Recognition of a NUDIX domain protein by a helical minibinder

The target was a NUDIX domain-containing protein from the Bacteroidota/Chlorobiota group, and the starting design was a 90-residue minibinder.

Target sequence: MKKLIDVYPYRVDGKNVEFLILKRSSKKIYAHQWRMVGGKVQENEQYWKAALRELKEEISISPIKFWTVPSLNNFYEHSSDSIHHIPAFAAQMDSNDDNISLDDEHSGYYWVKADQINEYIHWPEQRRLIKMIDDILTNQQILPEWIIDIK

Starting design: HLTEAQVKAKFEALVRFMRANGVDGDLVRRIRATFYEAVRTGDMQVYYAAFDLMDQAVRDNRGNKRAVAAIYEFQVKALKYGQRKAEENQ

This is the structural model for those sequences.
Amino acid sequence: MKKLIDVYPYRVDGKNVEFLILKRSSKKIYAHQWRMVGGKVQENEQYWKAALRELKEEISISPIKFWTVPSLNNFYEHSSDSIHHIPAFAAQMDSNDDNISLDDEHSGYYWVKADQINEYIHWPEQRRLIKMIDDILTNQQILPEWIIDIK
Amino acid sequence: HLTEAQVKAKFEALVRFMRANGVDGDLVRRIRATFYEAVRTGDMQVYYAAFDLMDQAVRDNRGNKRAVAAIYEFQVKALKYGQRKAEENQ
């Protein structure tokens, strides 16, 4: 059974919250499709460490705040008769640092607001989690128990 | 399901949006022509060639956020069109 993680990089500029989405390169499966940061957890690797590793590999910059979203990307995959529980991590990026450098699996990136996400991201659970993160950031607060110490 | 004419009408607005936001006119013309050929013929190689031109346009307009946004608005609509056509052919 594969262990997976999703990362939701975001930036905050005043009241504006934007999420980073990545475009797959033309030379990879799902060419030109938009996705969130994510990937497989390696042998003997903790989920949150895999999330940080995938973020660094895919965009080459580190977050200024990193926290576990209090929900999972959950789905049933009928072809393998598998139930997936994918941990979700939110990563605040420095809004003044636009030094994103993509790996060779991605050919573009775009900062979008939560209300634009349905045009780009097709997975209902990722759409739901982005709206949850947006609501936490704009109407609530990040609880201390969710924050992962990355220093 | 949109007819070819309805598809072209929708995409003409996106073509104008790219032009209005600073994407080079020759590159816009090439994207438009290549994508409409793909719509007319159903040729997936031509369809993916249009996406390569869109990637070139993004690279050429680095630092112009309005231009990049206009290209990606065209790109995501073109992607949805191609996915829908692939599903119809199955």

The binder sat on the target through its third and fourth helices. On helix 3, Tyr48 and Phe51 lay against target His32, and Asp55 formed a salt bridge with target Lys23. On helix 4, Ala69, Tyr72, Gln75 and Leu79 covered a group of target strand residues: Lys23, Gln33, Trp34 and Tyr110. Binder Glu73, Val76, Lys77 and Lys80 met the target helix bearing Glu119 and Tyr120.

All structures and effects on binding described here were computed, not measured. Each variant was made from, and compared with, the best design so far, called the template.

1. Owing to Y48N, the complex was predicted to strengthen. On helix 3, Tyr48 had rested against target His32, whereas the smaller asparagine hydrogen-bonded to it. Binder Asp52, Asp55 and Arg62 gained hydrogen bonds to target Ser26, Ser107 and the Tyr109 backbone, respectively, while Ala69, Tyr72 and Gln75 on helix 4 each gave up a contact. Removing the bulky ring may have let helix 3 settle closer to its polar partners. This variant became the template.

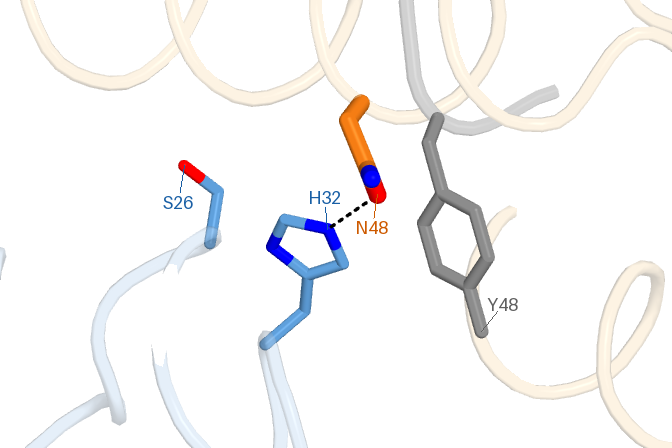
Y48N beside target Ser26 and His32, with the old side chain in gray, the new one in orange and the target's residues in blue. Here and below, any dashes link polar atoms that lie close in one sampled model; a bond that most other predictions lack is treated as absent in the text.

2. Carrying Q75N, the binder was predicted to bind far worse than the template. Gln75, on helix 4, had lain against target Lys23. Asparagine, one methylene shorter, hydrogen-bonded to target Trp34 instead, and binder Tyr72 lost a hydrogen bond to the target Tyr109 backbone. The longer reach of glutamine apparently mattered more than the new bond.

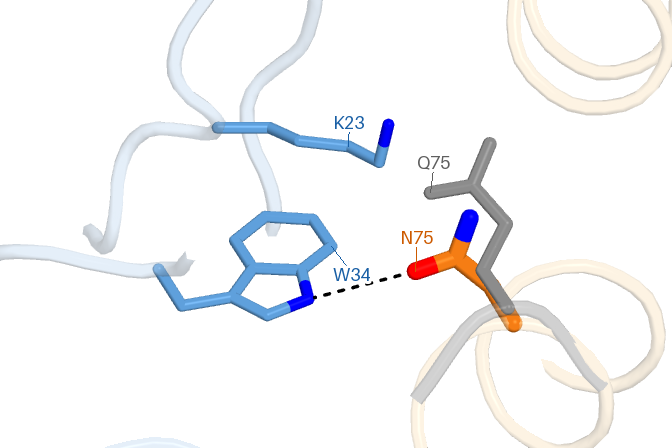
Q75N with target Lys23 and Trp34.

3. Against the template, the F51L variant lost heavily on predicted affinity. Leucine still touched target His32, but neighboring Asn48, Asp52 and Asp55 lost their hydrogen bonds to target His32, Ser26 and Ser107. Asp55 bonded to that histidine instead, and binder Ala69 and Tyr72 regained some packing. A flat aromatic ring probably seated helix 3 against the histidine in a way that a branched aliphatic group could not.

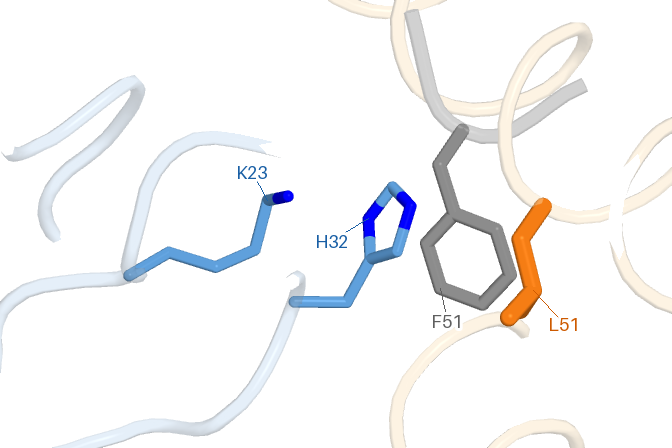
F51L with target Lys23 and His32.

4. The D55F variant showed much poorer predicted binding. Asp55, on helix 3, had paired with target Lys23 and hydrogen-bonded to target Ser107. The variant could not be placed reliably on the target, so its contacts were unknown. Phenylalanine can make neither interaction, and it presumably put a bulky, nonpolar group where a small anion was suited.

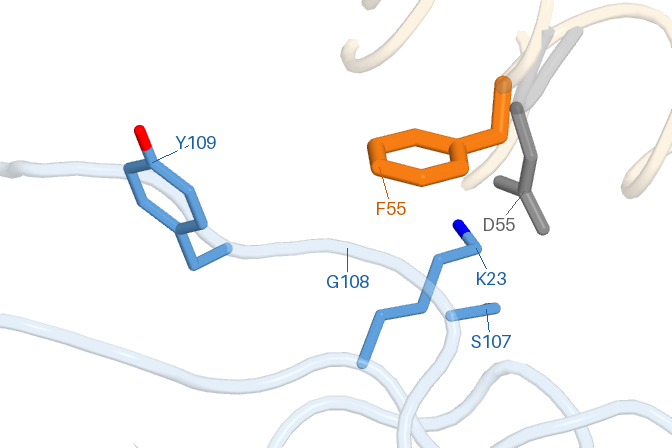
D55F with target Lys23, Ser107, Gly108 and Tyr109.

5. Owing to V76A, the modelled complex weakened greatly. Val76, on helix 4, had nestled against target Glu119 and Tyr120, and with alanine no dependable binding arrangement emerged. Although alanine favors helices, it lacks two of valine's carbons and probably left a gap beside the tyrosine ring.

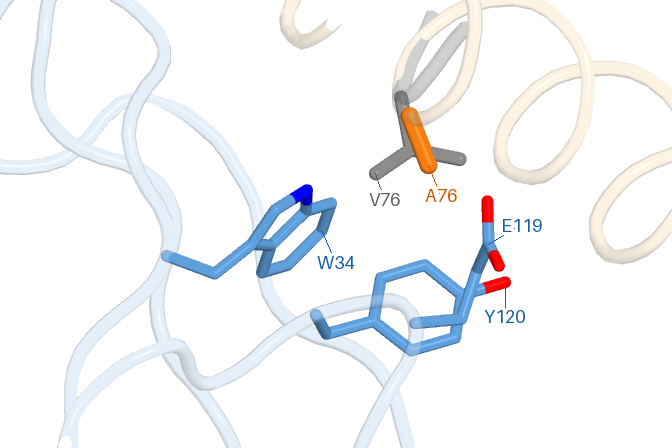
V76A with target Trp34, Glu119 and Tyr120.

6. Carrying D52I, the binder was expected to bind much less well than the template. Asp52, on helix 3, had hydrogen-bonded to Ser26 in a target loop, which isoleucine could only touch. Farther away, binder Arg62 lost its contacts with target Tyr109, and binder Val68 parted from target Tyr110. The serine hydroxyl seemed to need a polar partner.

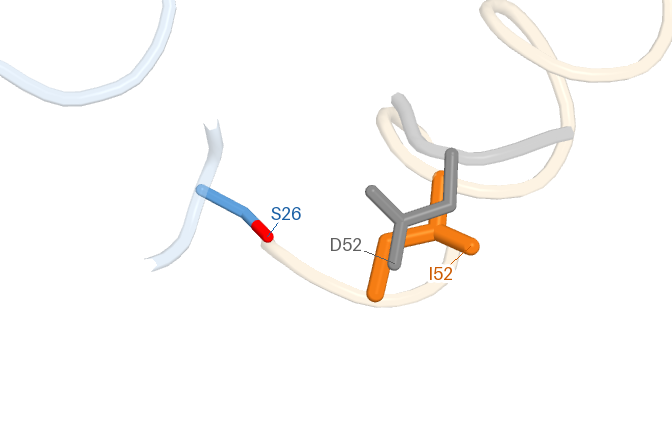
D52I with target Ser26.

7. Against the template, the Y72T variant lost on computed affinity. Tyr72, on helix 4, had packed among target Trp34, Tyr109 and Tyr110 and hydrogen-bonded to the Tyr109 backbone. Threonine kept the target's Trp34 and Tyr110 and touched its Tyr120, but no longer reached Tyr109, to which binder Arg62 also lost its hydrogen bond. The small side chain probably filled this aromatic site only in part.

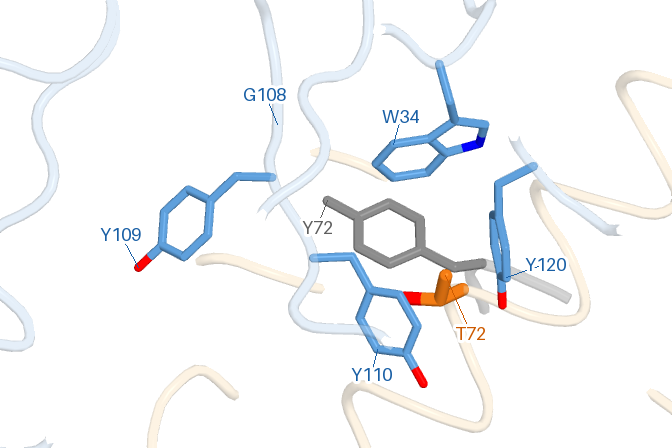
Y72T with target Trp34, Gly108, Tyr109, Tyr110 and Tyr120.

8. The V68Y variant showed far poorer binding in the model. Val68, on helix 4, had leaned on target Tyr110, and with tyrosine in its place the binder's position became uncertain. Two tyrosines can stack when space allows, but here the larger side chain may have held the helix off the target strand.

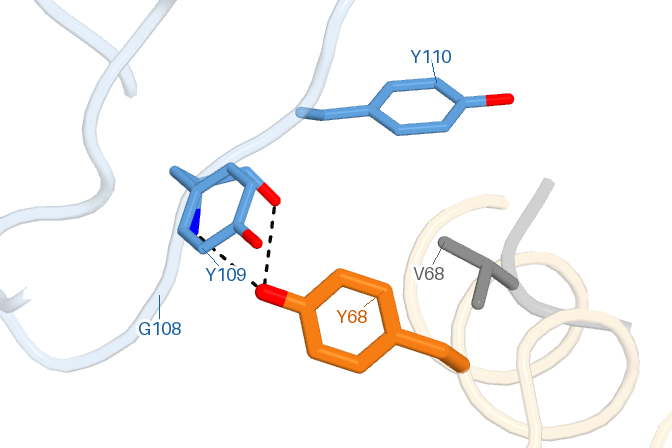
V68Y with target Gly108, Tyr109 and Tyr110.

9. With Q45E, the complex was predicted to hold about as well as before. Neither glutamine nor glutamate at this helix 3 position made a lasting contact with the target, so the added charge apparently had nothing to attract or repel. The template kept Gln45.

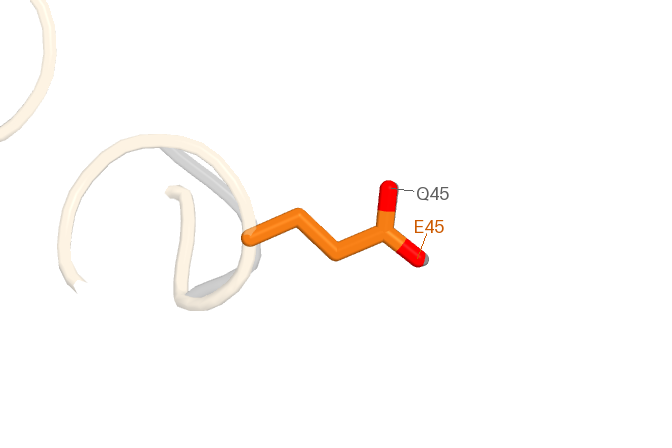
Q45E, with no target residue near enough to be drawn.

10. Carrying E73V, the binder was predicted to bind far worse than the template. Glu73, on helix 4, had sat near target Glu119, a pairing of like charges. Valine removed that repulsion but made no consistent target contact, and binder Val76 and Lys80 lost their packing and backbone hydrogen bond, respectively, with Glu119. The residue's own contacts did not explain the result. Valine's low helix propensity, or the loss of a possible pairing with binder Lys77, may have disturbed the helix.

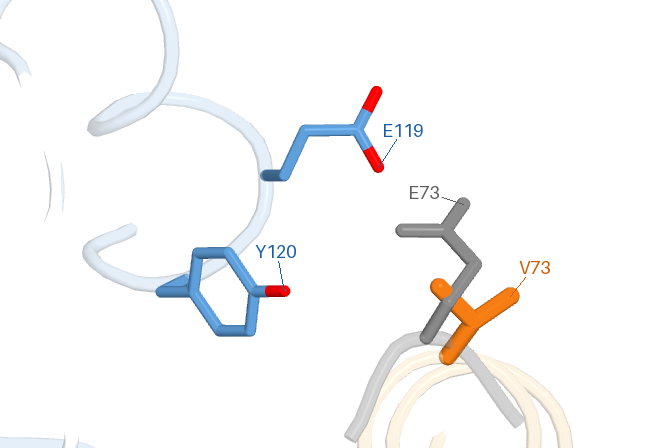
E73V with target Glu119 and Tyr120.

11. Against the template, the K77R variant roughly tied on predicted affinity. Arginine preserved the salt bridge from helix 4 to target Glu119, although binder Lys80 lost its hydrogen bond to that residue's backbone. Either cation seemed to serve, and the template kept Lys77.

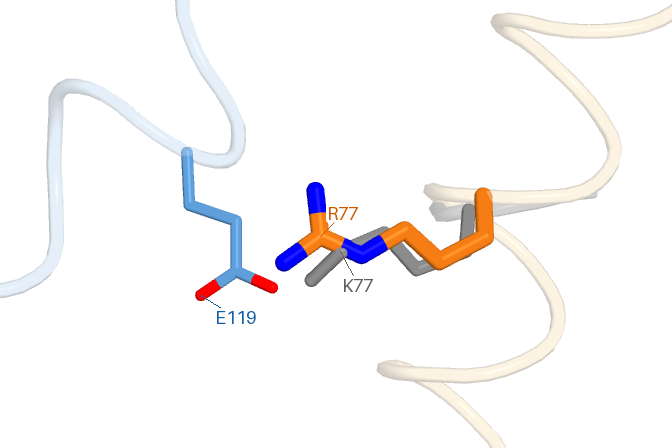
K77R with target Glu119.

12. The Y72W variant showed much poorer computed binding. The model found no convincing placement to replace that of tyrosine among target Trp34, Tyr109 and Tyr110. Tryptophan is aromatic too, but it is wider and lacks the hydroxyl at the tip. Together with the threonine result, this suggested a site matched to tyrosine's size and shape.

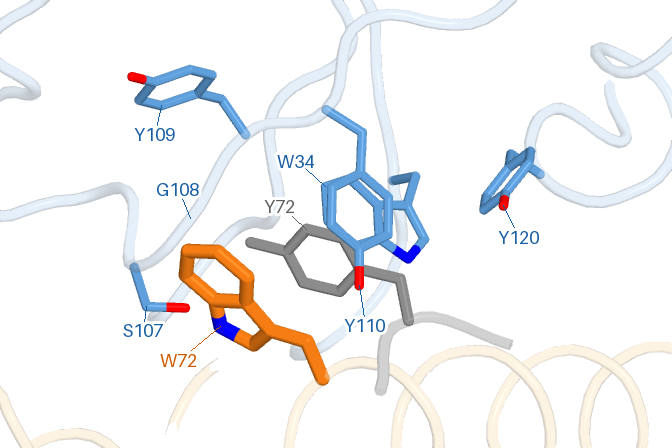
Y72W with target Trp34, Ser107, Gly108, Tyr109, Tyr110 and Tyr120.

13. Owing to V76R, the complex was predicted to weaken, though less than with alanine. Arginine kept valine's packing against target Glu119 and Tyr120 and added a salt bridge to the glutamate. However, binder Lys77 lost its own bridge to that residue, and Lys80 lost its backbone hydrogen bond. Arginine's aliphatic stem probably supplied packing that alanine lacked, while its charged tip competed with the lysines.

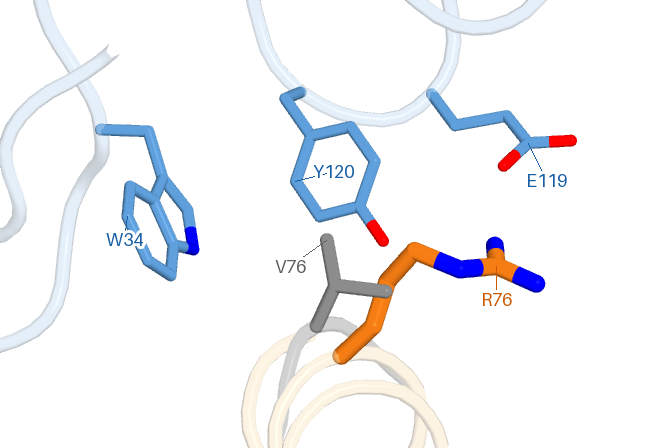
V76R with target Trp34, Glu119 and Tyr120.

14. Carrying Y72E, the binder was expected to bind far less well than the template. The packing of tyrosine on target Trp34, Tyr109 and Tyr110 gave way to a complex too uncertain to interpret. Burying a carboxylate among aromatic rings is costly, which may explain why glutamate fared worse than neutral threonine.

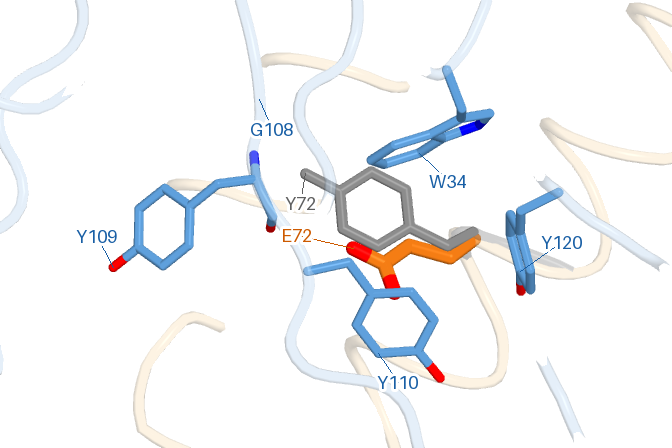
Y72E laid onto the template's pose, with target Trp34, Gly108, Tyr109, Tyr110 and Tyr120.

15. Against the template, the F51P variant lost greatly on predicted affinity, and no trustworthy arrangement was obtained. Like leucine, proline removed the ring that had rested on target His32. It also lacks the backbone amide hydrogen needed within a helix, and so may have distorted helix 3.

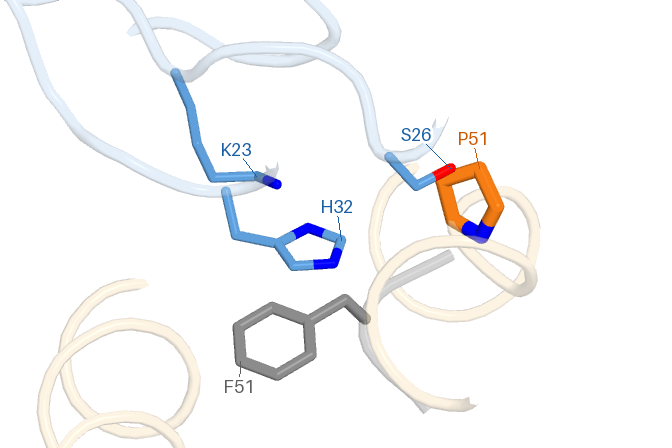
F51P laid onto the template's pose, with target Lys23, Ser26 and His32.

16. The R62V variant showed better predicted binding. Arg62, in a binder loop, had lain against target Tyr109 and hydrogen-bonded to its backbone, whereas valine had no persistent target contact. Binder Asn48 went from hydrogen bonding to packing on target His32, and Asp52 gained a hydrogen bond to that histidine. Binder Ala69 replaced Val68 against target Tyr110, and Tyr72 lost its bond to the Tyr109 backbone. These exchanges did not clearly explain the gain, though releasing a long, flexible side chain may have allowed a better overall fit. This variant became the template.

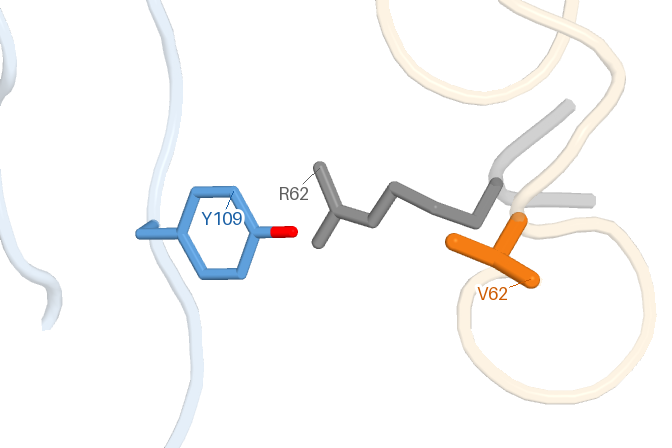
R62V with target Tyr109.

The best design was Y48N+R62V. It was predicted to bind far better than the starting design, and its interface was modelled with confidence.

Final design: HLTEAQVKAKFEALVRFMRANGVDGDLVRRIRATFYEAVRTGDMQVYNAAFDLMDQAVRDNVGNKRAVAAIYEFQVKALKYGQRKAEENQ

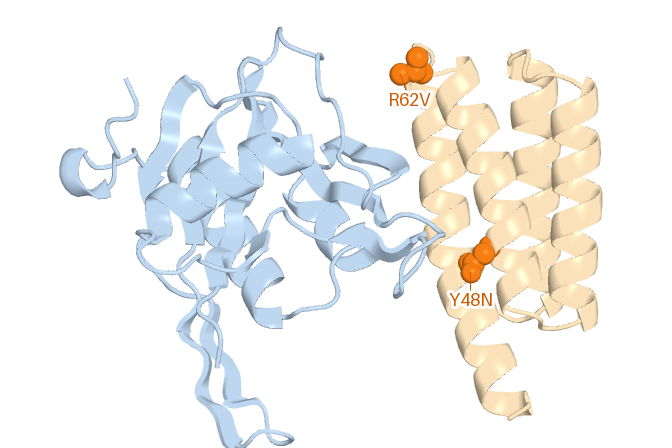
The whole final complex, with the target in pale blue, the binder in pale orange and the side chains that differ from the start as orange spheres.

For this target, the predictions favored an interface carried by two helices. On helix 3, they favored aromatic Phe51 and small, polar Asn48 against target His32, with Asp52 hydrogen-bonding to target Ser26 and His32 and Asp55 pairing with target Lys23. On helix 4, they favored Tyr72 among target Lys23, Trp34 and Tyr110, and compact, hydrophobic Val76 against target Tyr120. Binder Ala69, Leu79 and Lys80 completed the interface but were never varied. Val68, Glu73 and Gln75 were each preferred to the one alternative tried, despite having no regular target contact in the final model. Position 77 accepted either lysine or arginine, position 45 either glutamine or glutamate, and loop position 62 did better with valine than with arginine.

The predictions disfavored hydrophobic replacements for the two aspartates, loss of the ring at 51, a large ring at 68, and small, oversized or acidic residues at 72. They also disfavored shrinking Val76 or giving it a charge that competed for target Glu119. A new hydrogen bond or salt bridge did not by itself ensure better predicted binding, and its value seemed to depend on what the neighboring residues gained or lost.